The target is the bacillithiol system redox-active protein YtxJ, from Acidobacteriota.

Target sequence: MPAEFKYLDTIEDFEELLEVSDERPVTVYKHSSTCGISAHLMEEMMAVDGKVNVVVVQRSRELSDHIARRSGIRHQSPQAFVFSGRKVRYQASHYAIDPSEINKNLKK

Starting binder sequence: NRLIRLQMMLDMLASIMKDPGDKDAQDAFDEIVATAIYIFRQAGERRVVRGAEQILRLFWQNENDKEALERIFRLLYQLLQREYERALRNQ

Structure prediction before any mutation:
């Protein structure tokens, strides 16, 4: 089944998602809406199992900055994370983002 | 098609060079550099990849310096323009 995309808009939405990560891994995808080059990557993310929590960087810049501070990982876009136990289990940006690696990290 | 991708990157870069201090422009620049590195790595163009990687490091070191960013954006434009012209001649 293709991924179910759910949009995160606020820091509170993200912190609630981190609470869920105590029980099961969660996927966060930071999407760039200003560059057509990355549009195909959103389509490739359909191969990720389960829900993909999407942040549109240009519309939720404060949330995007919060994720960088919370994770300790430099902001980039597009950028993908798997969080588990409130910690980063997987991170990649741009062409390094790989749905099969995300799926592996969802199963750990 | 590499020519089409290079032309797209040049067009986007020209657009964002109008306001290098804009955070959306800086995000676009980061994506353009990443795309260039990917394309030229796949083509085996190691000297071009090293140049693009150096430009990316300069970008990260100067994120709050609008004048430096203007020069850094221009450096990438010049690199891509040279590669576009080379690809056109070899067509």
């Amino acid at each position: 089944m293709p991924a179910e995309f759910k949009y995160l808009d606020t820091i509170e939405d993200f912190e609630e998602l981190l609470e869920v990560s105590d029980e099961r891994p969660v996927t966060v995808y930071k999407h760039s809406s200003t560059c057509g080059i990355s549009a195909h990557l959103m389509e490739e993310m359909m191969a990720v199992d389960g829900k993909v929590n999407v942040v549109v960087v240009q519309r939720s810049r404060e949330l995007s900055d919060h994720i960088a501070r919370r994770s300790g990982i430099r902001h980039q876009s597009p950028q993908a994370f798997v969080f588990s136990g409130r910690k980063v289990r997987y991170q990649a940006s741009h062409y390094a983002i790989d749905p099969s690696e995300i799926n592996k990290n969802l199963k750990k | 098609n590499r020519l089409i991708r290079l032309q797209m990157m040049l067009d986007m870069l020209a657009s964002i060079m109008k306001d290098p201090g804009d955070k959306d422009a800086q995000d676009a620049f980061d994506e353009i550099v990443a795309t260039a590195i990917y394309i030229f790595r796949q083509a085996g163009e190691r000297r071009v990849v090293r140049g693009a990687e150096q430009i990316l490091r300069l970008f990260w070191q100067n994120e709050n310096d609008k004048e430096a960013l203007e020069r850094i954006f221009r450096l990438l434009y010049q690199l891509l323009q040279r590669e576009y012209e080379r690809a056109l001649r070899n067509q």

All structures and binding effects described here may be plausible, but they are computed, not measured.

What does R5Q do in the binder's first helix?

Prediction: The edit is tolerated, with no real change. Neither arginine nor glutamine keeps a steady contact with the target, so the charge seems dispensable. The starting sequence remains the working design.

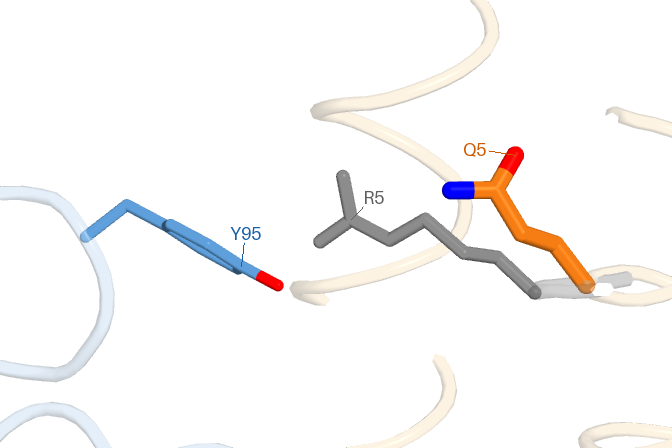
R5Q near the target's Y95, with the old side chain gray, the new one orange and target residues blue. Each close-up shows one of several predicted models, with close polar atoms joined by dashes; a bond that most other predictions lack is treated as absent in the text.

What about R5Q/M9A, both in that helix?

Prediction: Predicted affinity decreases, and the pair is dropped. Since R5Q alone is neutral, M9A is the likely cause. Methionine and alanine both only graze the target's I37, so the contacts leave the loss unexplained.

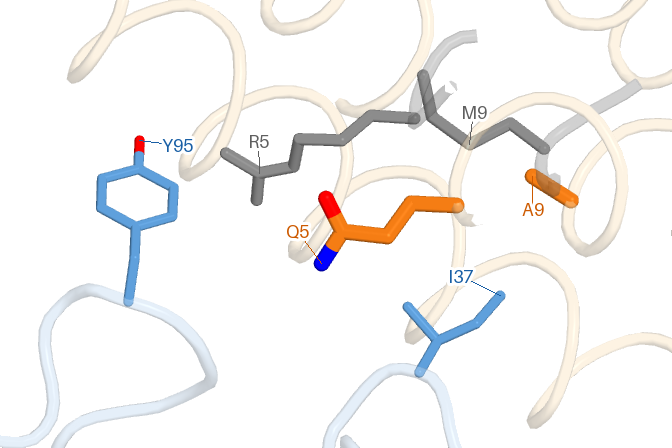
R5Q/M9A with the target's I37 and Y95.

How does D27G fare in the second helix?

Prediction: It is computed to be highly unfavorable and is discarded. The binder's D27 forms a salt bridge with the target's R61 and a hydrogen bond to its H75. Glycine has no side chain to do either and can weaken a helix, which may be why no reliable binding position emerges.

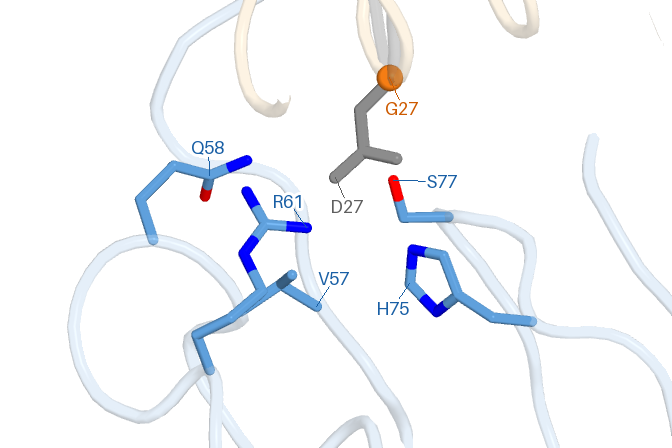
D27G laid onto the earlier pose, near the target's R61, H75 and S77.

What happens with E31K, a turn further along?

Prediction: Predicted affinity decreases sharply, so E31 stays. The glutamate rests against the target's C35 and hydrogen-bonds to S38, including its backbone. Lysine cannot accept hydrogen bonds, a plausible reason the variant cannot be placed with confidence.

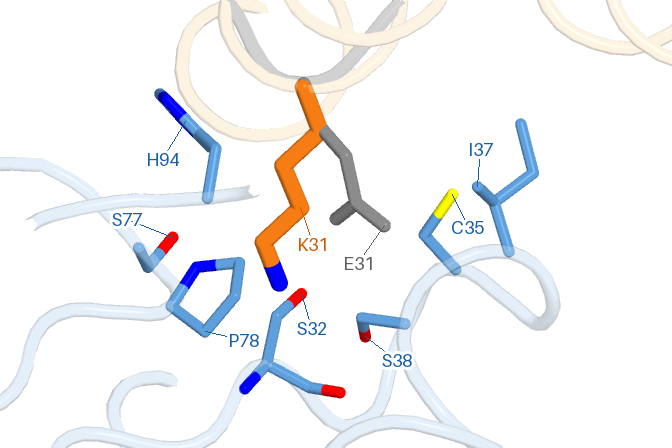
E31K laid onto the earlier pose, near the target's C35, I37 and S38.

And M9H/E31D, spanning the first two helices?

Prediction: This step is predicted to be severely damaging and is rejected. No dependable complex forms in the model. Aspartate keeps the charge of the binder's E31 but may fall short of the target's S38. Histidine beside the target's I37 could also be responsible.

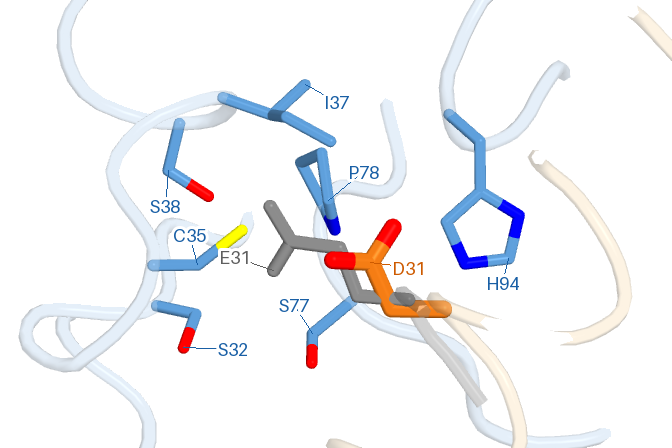
E31D with the target's C35, I37 and S38.

What comes of D30E in the second helix?

Prediction: Predicted affinity holds steady, and the working design keeps D30. Aspartate hydrogen-bonds to the target's H94, while the longer glutamate leans on H94 and bonds to the target's Q76 instead, apparently an even trade.

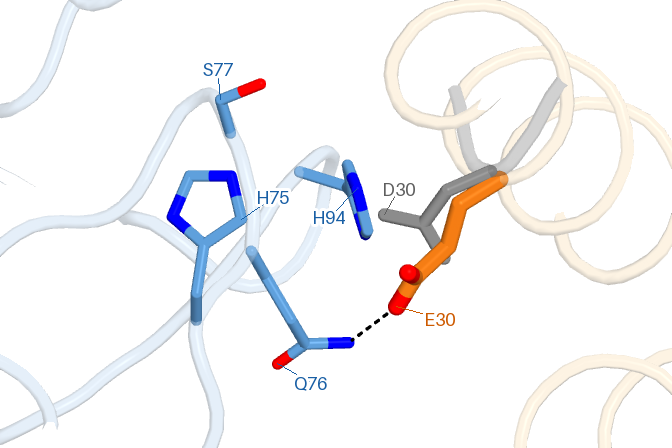
D30E with the target's Q76 and H94.

How does D24W affect the same helix?

Prediction: The edit is computed to be very unfavorable and is abandoned. The binder's D24 lies against the target's Q58 and pairs with its R61. A bulky, uncharged tryptophan probably forfeits that salt bridge and crowds the site, and the binder's placement becomes uncertain.

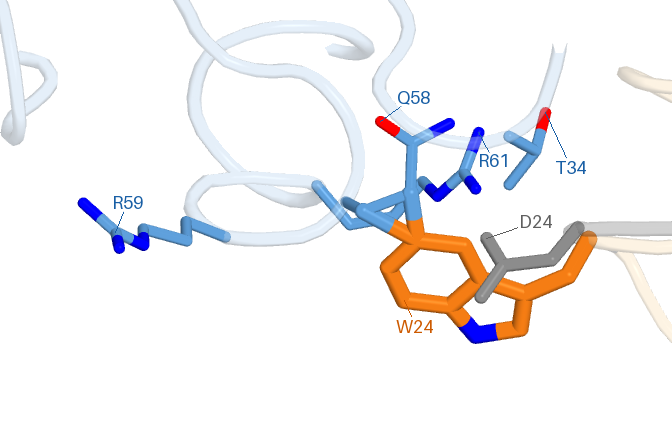
D24W with the target's Q58 and R61.

What follows from D27S/Y38L, also in the second helix?

Prediction: Predicted affinity decreases steeply, and neither edit is kept. No credible binding position is found. Serine lacks the charge that pairs with the target's R61, and leucine replaces a ring lying on the target's Y95. The result with D27G makes the lost acid a suspect, but Y38L may contribute.

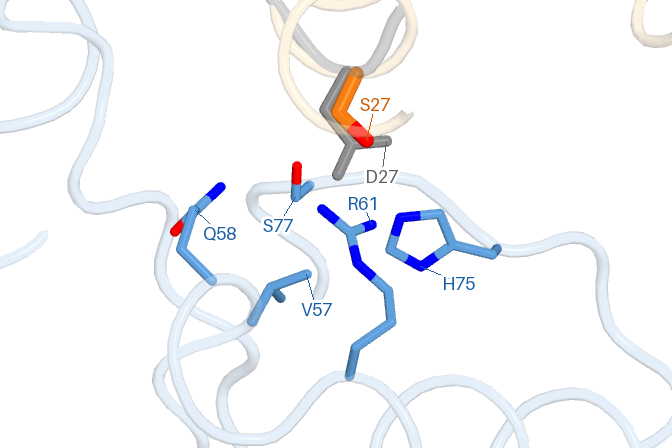
D27S laid onto the earlier pose, near the target's R61 and H75.

What is the effect of W60I/Y77L, in the third and fourth helices?

Prediction: Predicted affinity increases, and this variant becomes the working design. Isoleucine sits against the target's R74 as tryptophan did, while binder position 77 makes no lasting target contact before or after.

Elsewhere, the binder's D30 swaps its hydrogen bond to the target's H94 for a salt bridge with R74. Its D24 gains a hydrogen bond to the target's Q58, and its E31 meets the target's I37. The smaller isoleucine may let R74 approach the acid, though neither edit can be credited alone.

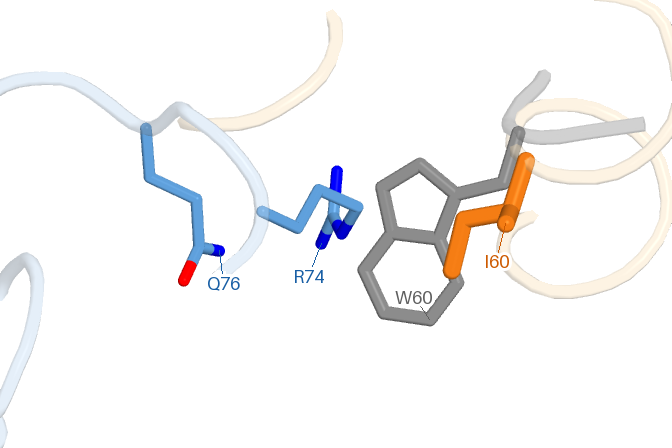
W60I with the target's R74 and Q76.

What does Y38H do in the second helix?

Prediction: It is predicted to be advantageous and joins W60I/Y77L in the working design. Both rings rest on the target's Y95. The smaller, more polar histidine may fit there better, but the contacts show no clear reason.

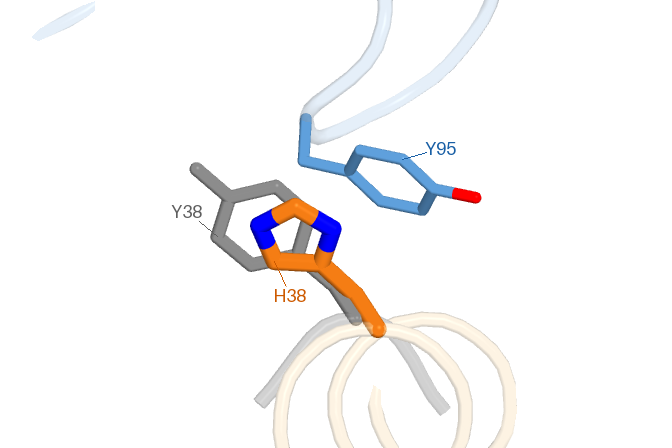
Y38H with the target's Y95.

How does K23R play out, early in that helix?

Prediction: The edit is computed to be unfavorable, so K23 stays. Lysine lies along the target's R61. Arginine does too, and adds a salt bridge to the target's D65, but brings its positive charge close to R61. The binder's T35 gains contact with the target's Y95, while D24, D27 and D30 lose hydrogen bonds to the target's Q58, S77 and Q76, respectively. Repulsion may be part of the cost.

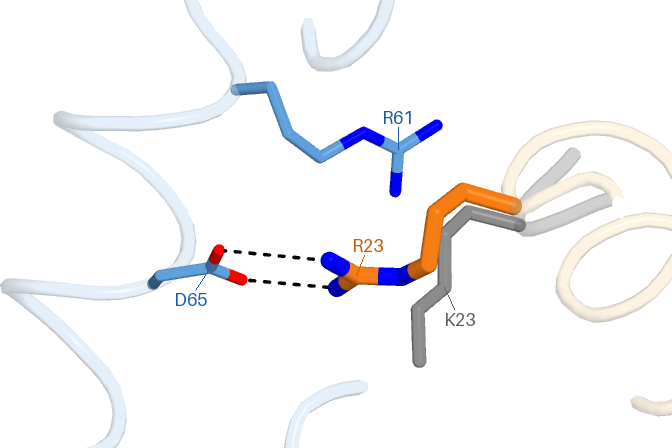
K23R with the target's R61 and D65.

What about R5L/A34Q, in the first and second helices?

Prediction: The pair is predicted to be strongly damaging and is set aside. Binder position 5 still has no stable target contact, and glutamine touches the target's H94 as alanine did. Hydrogen bonds to the target's Q58 and S77 disappear. Glutamine may be too large for its spot, although R5L is not ruled out.

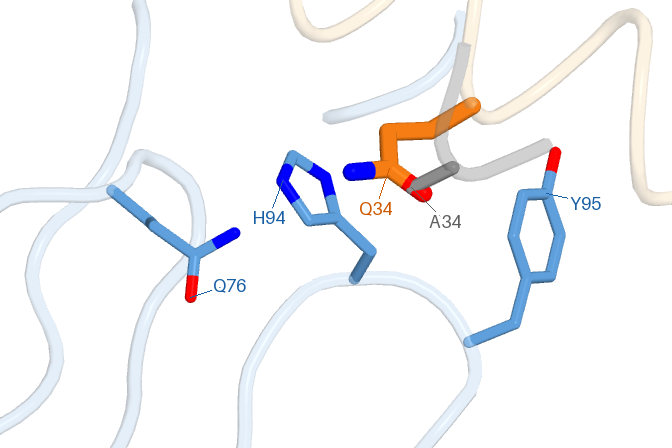
A34Q with the target's Q76, H94 and Y95.

What happens with M8D/H38V, in those same helices?

Prediction: Predicted affinity decreases, and the working design stands. The binder's M8 covers the target's I37 and its H38 meets the target's Y95, but neither replacement keeps its contact. Aspartate is a poor partner for a hydrophobic side chain and valine is probably too short, so either could be to blame.

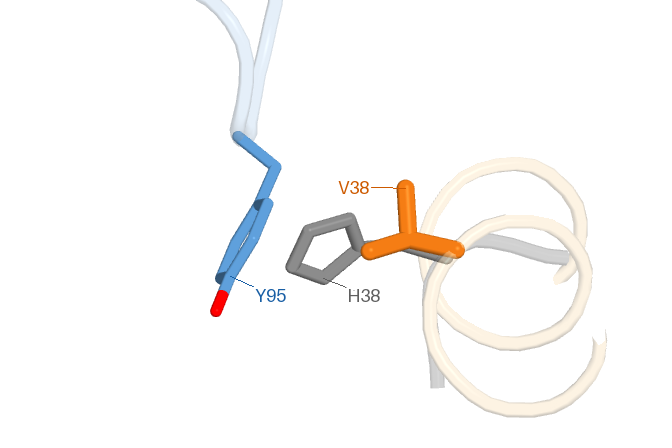
H38V with the target's Y95.

How does D30E behave alongside W60I/Y77L/Y38H?

Prediction: It is again tolerated, without gain, and is not adopted. Either acid pairs with the target's R74 and hydrogen-bonds to its Q76, and glutamate also touches its H94. The binder's R5 and T35 reach the target's Y95, and its E63 pairs with R74. Hydrogen bonds to the target's Q58 and S77 are lost, perhaps cancelling these gains.

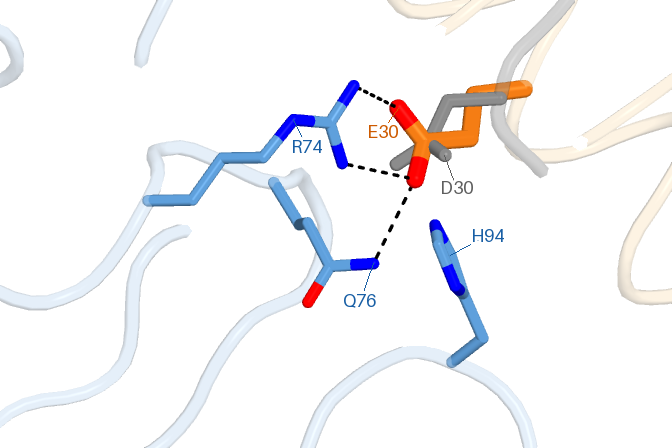
D30E with the target's R74, Q76 and H94.

What if the two are combined as K23R/D30E?

Prediction: Predicted affinity is about level with the working design, which is retained. The binder's R23 again pairs with the target's D65 while nearing R61, and the bonds to the target's Q58 and S77 again vanish. Glutamate holds the target's R74 and Q76 and touches H94, and the binder's E63 pairs with R74. D30E appears to offset the cost of K23R, possibly by preserving the Q76 bond.

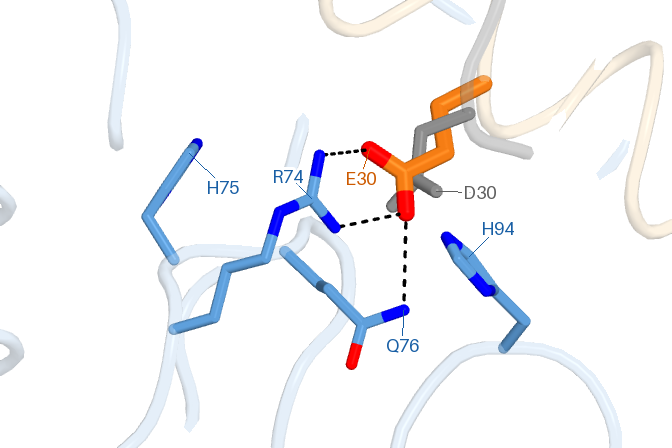
D30E with the target's R74, H75, Q76 and H94.

What does F40Q do in the second helix?

Prediction: The edit is computed to be neutral and is not carried forward. Neither side chain engages the target steadily, which may explain why a polar residue serves as well as a ring.

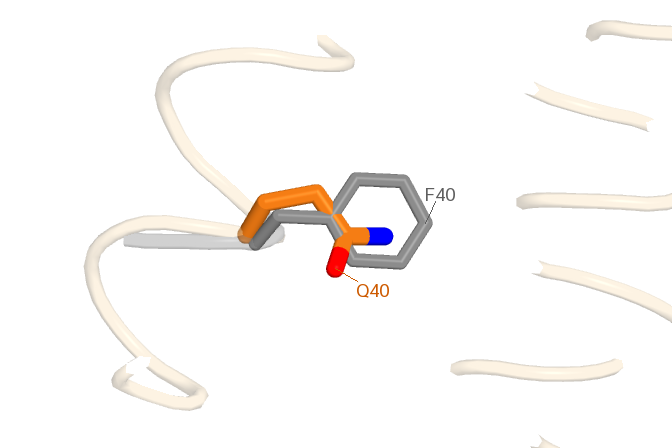
F40Q, with no target residue close enough to be drawn.

How does K23R/F59Y fare, across the second and third helices?

Prediction: This step is predicted to be damaging and is discarded. Either ring at binder position 59 only brushes the target's R74, and R23 once more sits by the target's R61 and D65. Hydrogen bonds form to the target's H94 and G36 backbone, but those to Q58 and S77 go, as does the binder's M12 contact with the target's I37. The result resembles K23R alone, so F59Y need not be the cause.

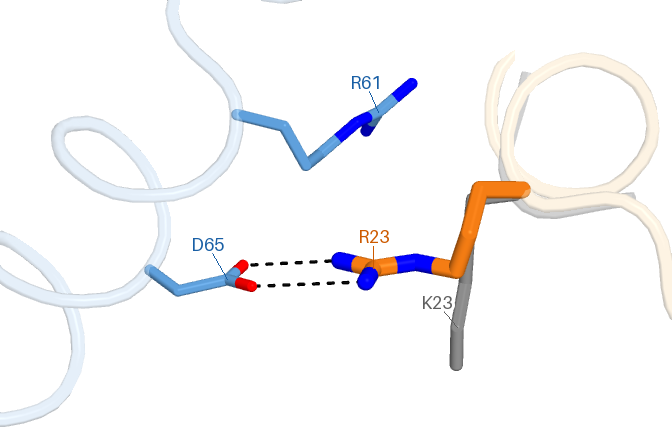
K23R with the target's R61 and D65.

The best design overall carries Y38H/W60I/Y77L, with a confidently modelled interface and much higher predicted affinity than the start.

Final binder sequence: NRLIRLQMMLDMLASIMKDPGDKDAQDAFDEIVATAIHIFRQAGERRVVRGAEQILRLFIQNENDKEALERIFRLLLQLLQREYERALRNQ

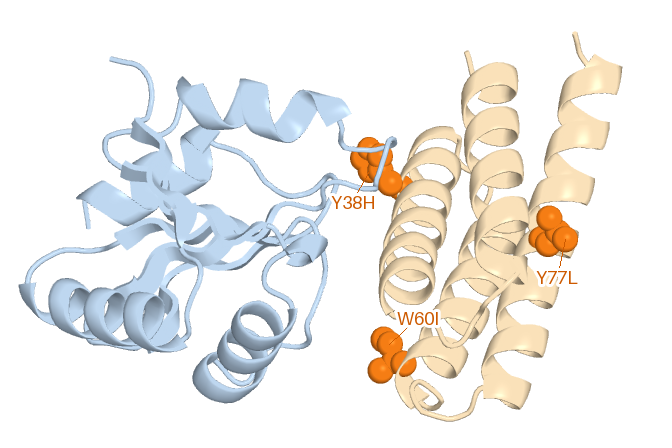
The whole final complex, with the target pale blue, the binder pale orange and the side chains that differ from the start as orange spheres.

What does this target want from a binder?

The predictions favor an acidic face on the binder's second helix. D24 and D27 pair with the target's R61 and hydrogen-bond to its Q58, H75 and S77. Either acid at position 30 serves the target's R74 and Q76, and glutamate at 31 reaches its S38.

Around these, the favored design sets methionines 8 and 12 against the target's I37, a small alanine at 34 against its H94, and histidine at 38 against its Y95. Isoleucine at 60 rests on the target's R74, favored together with leucine at 77.

The predictions argue against removing the acids at binder positions 24, 27 and 31, and against arginine at 23 unless D30E accompanies it. Shrinking M9, enlarging A34, making position 8 acidic and giving up the ring at 38 also look risky, though each is seen only alongside another edit.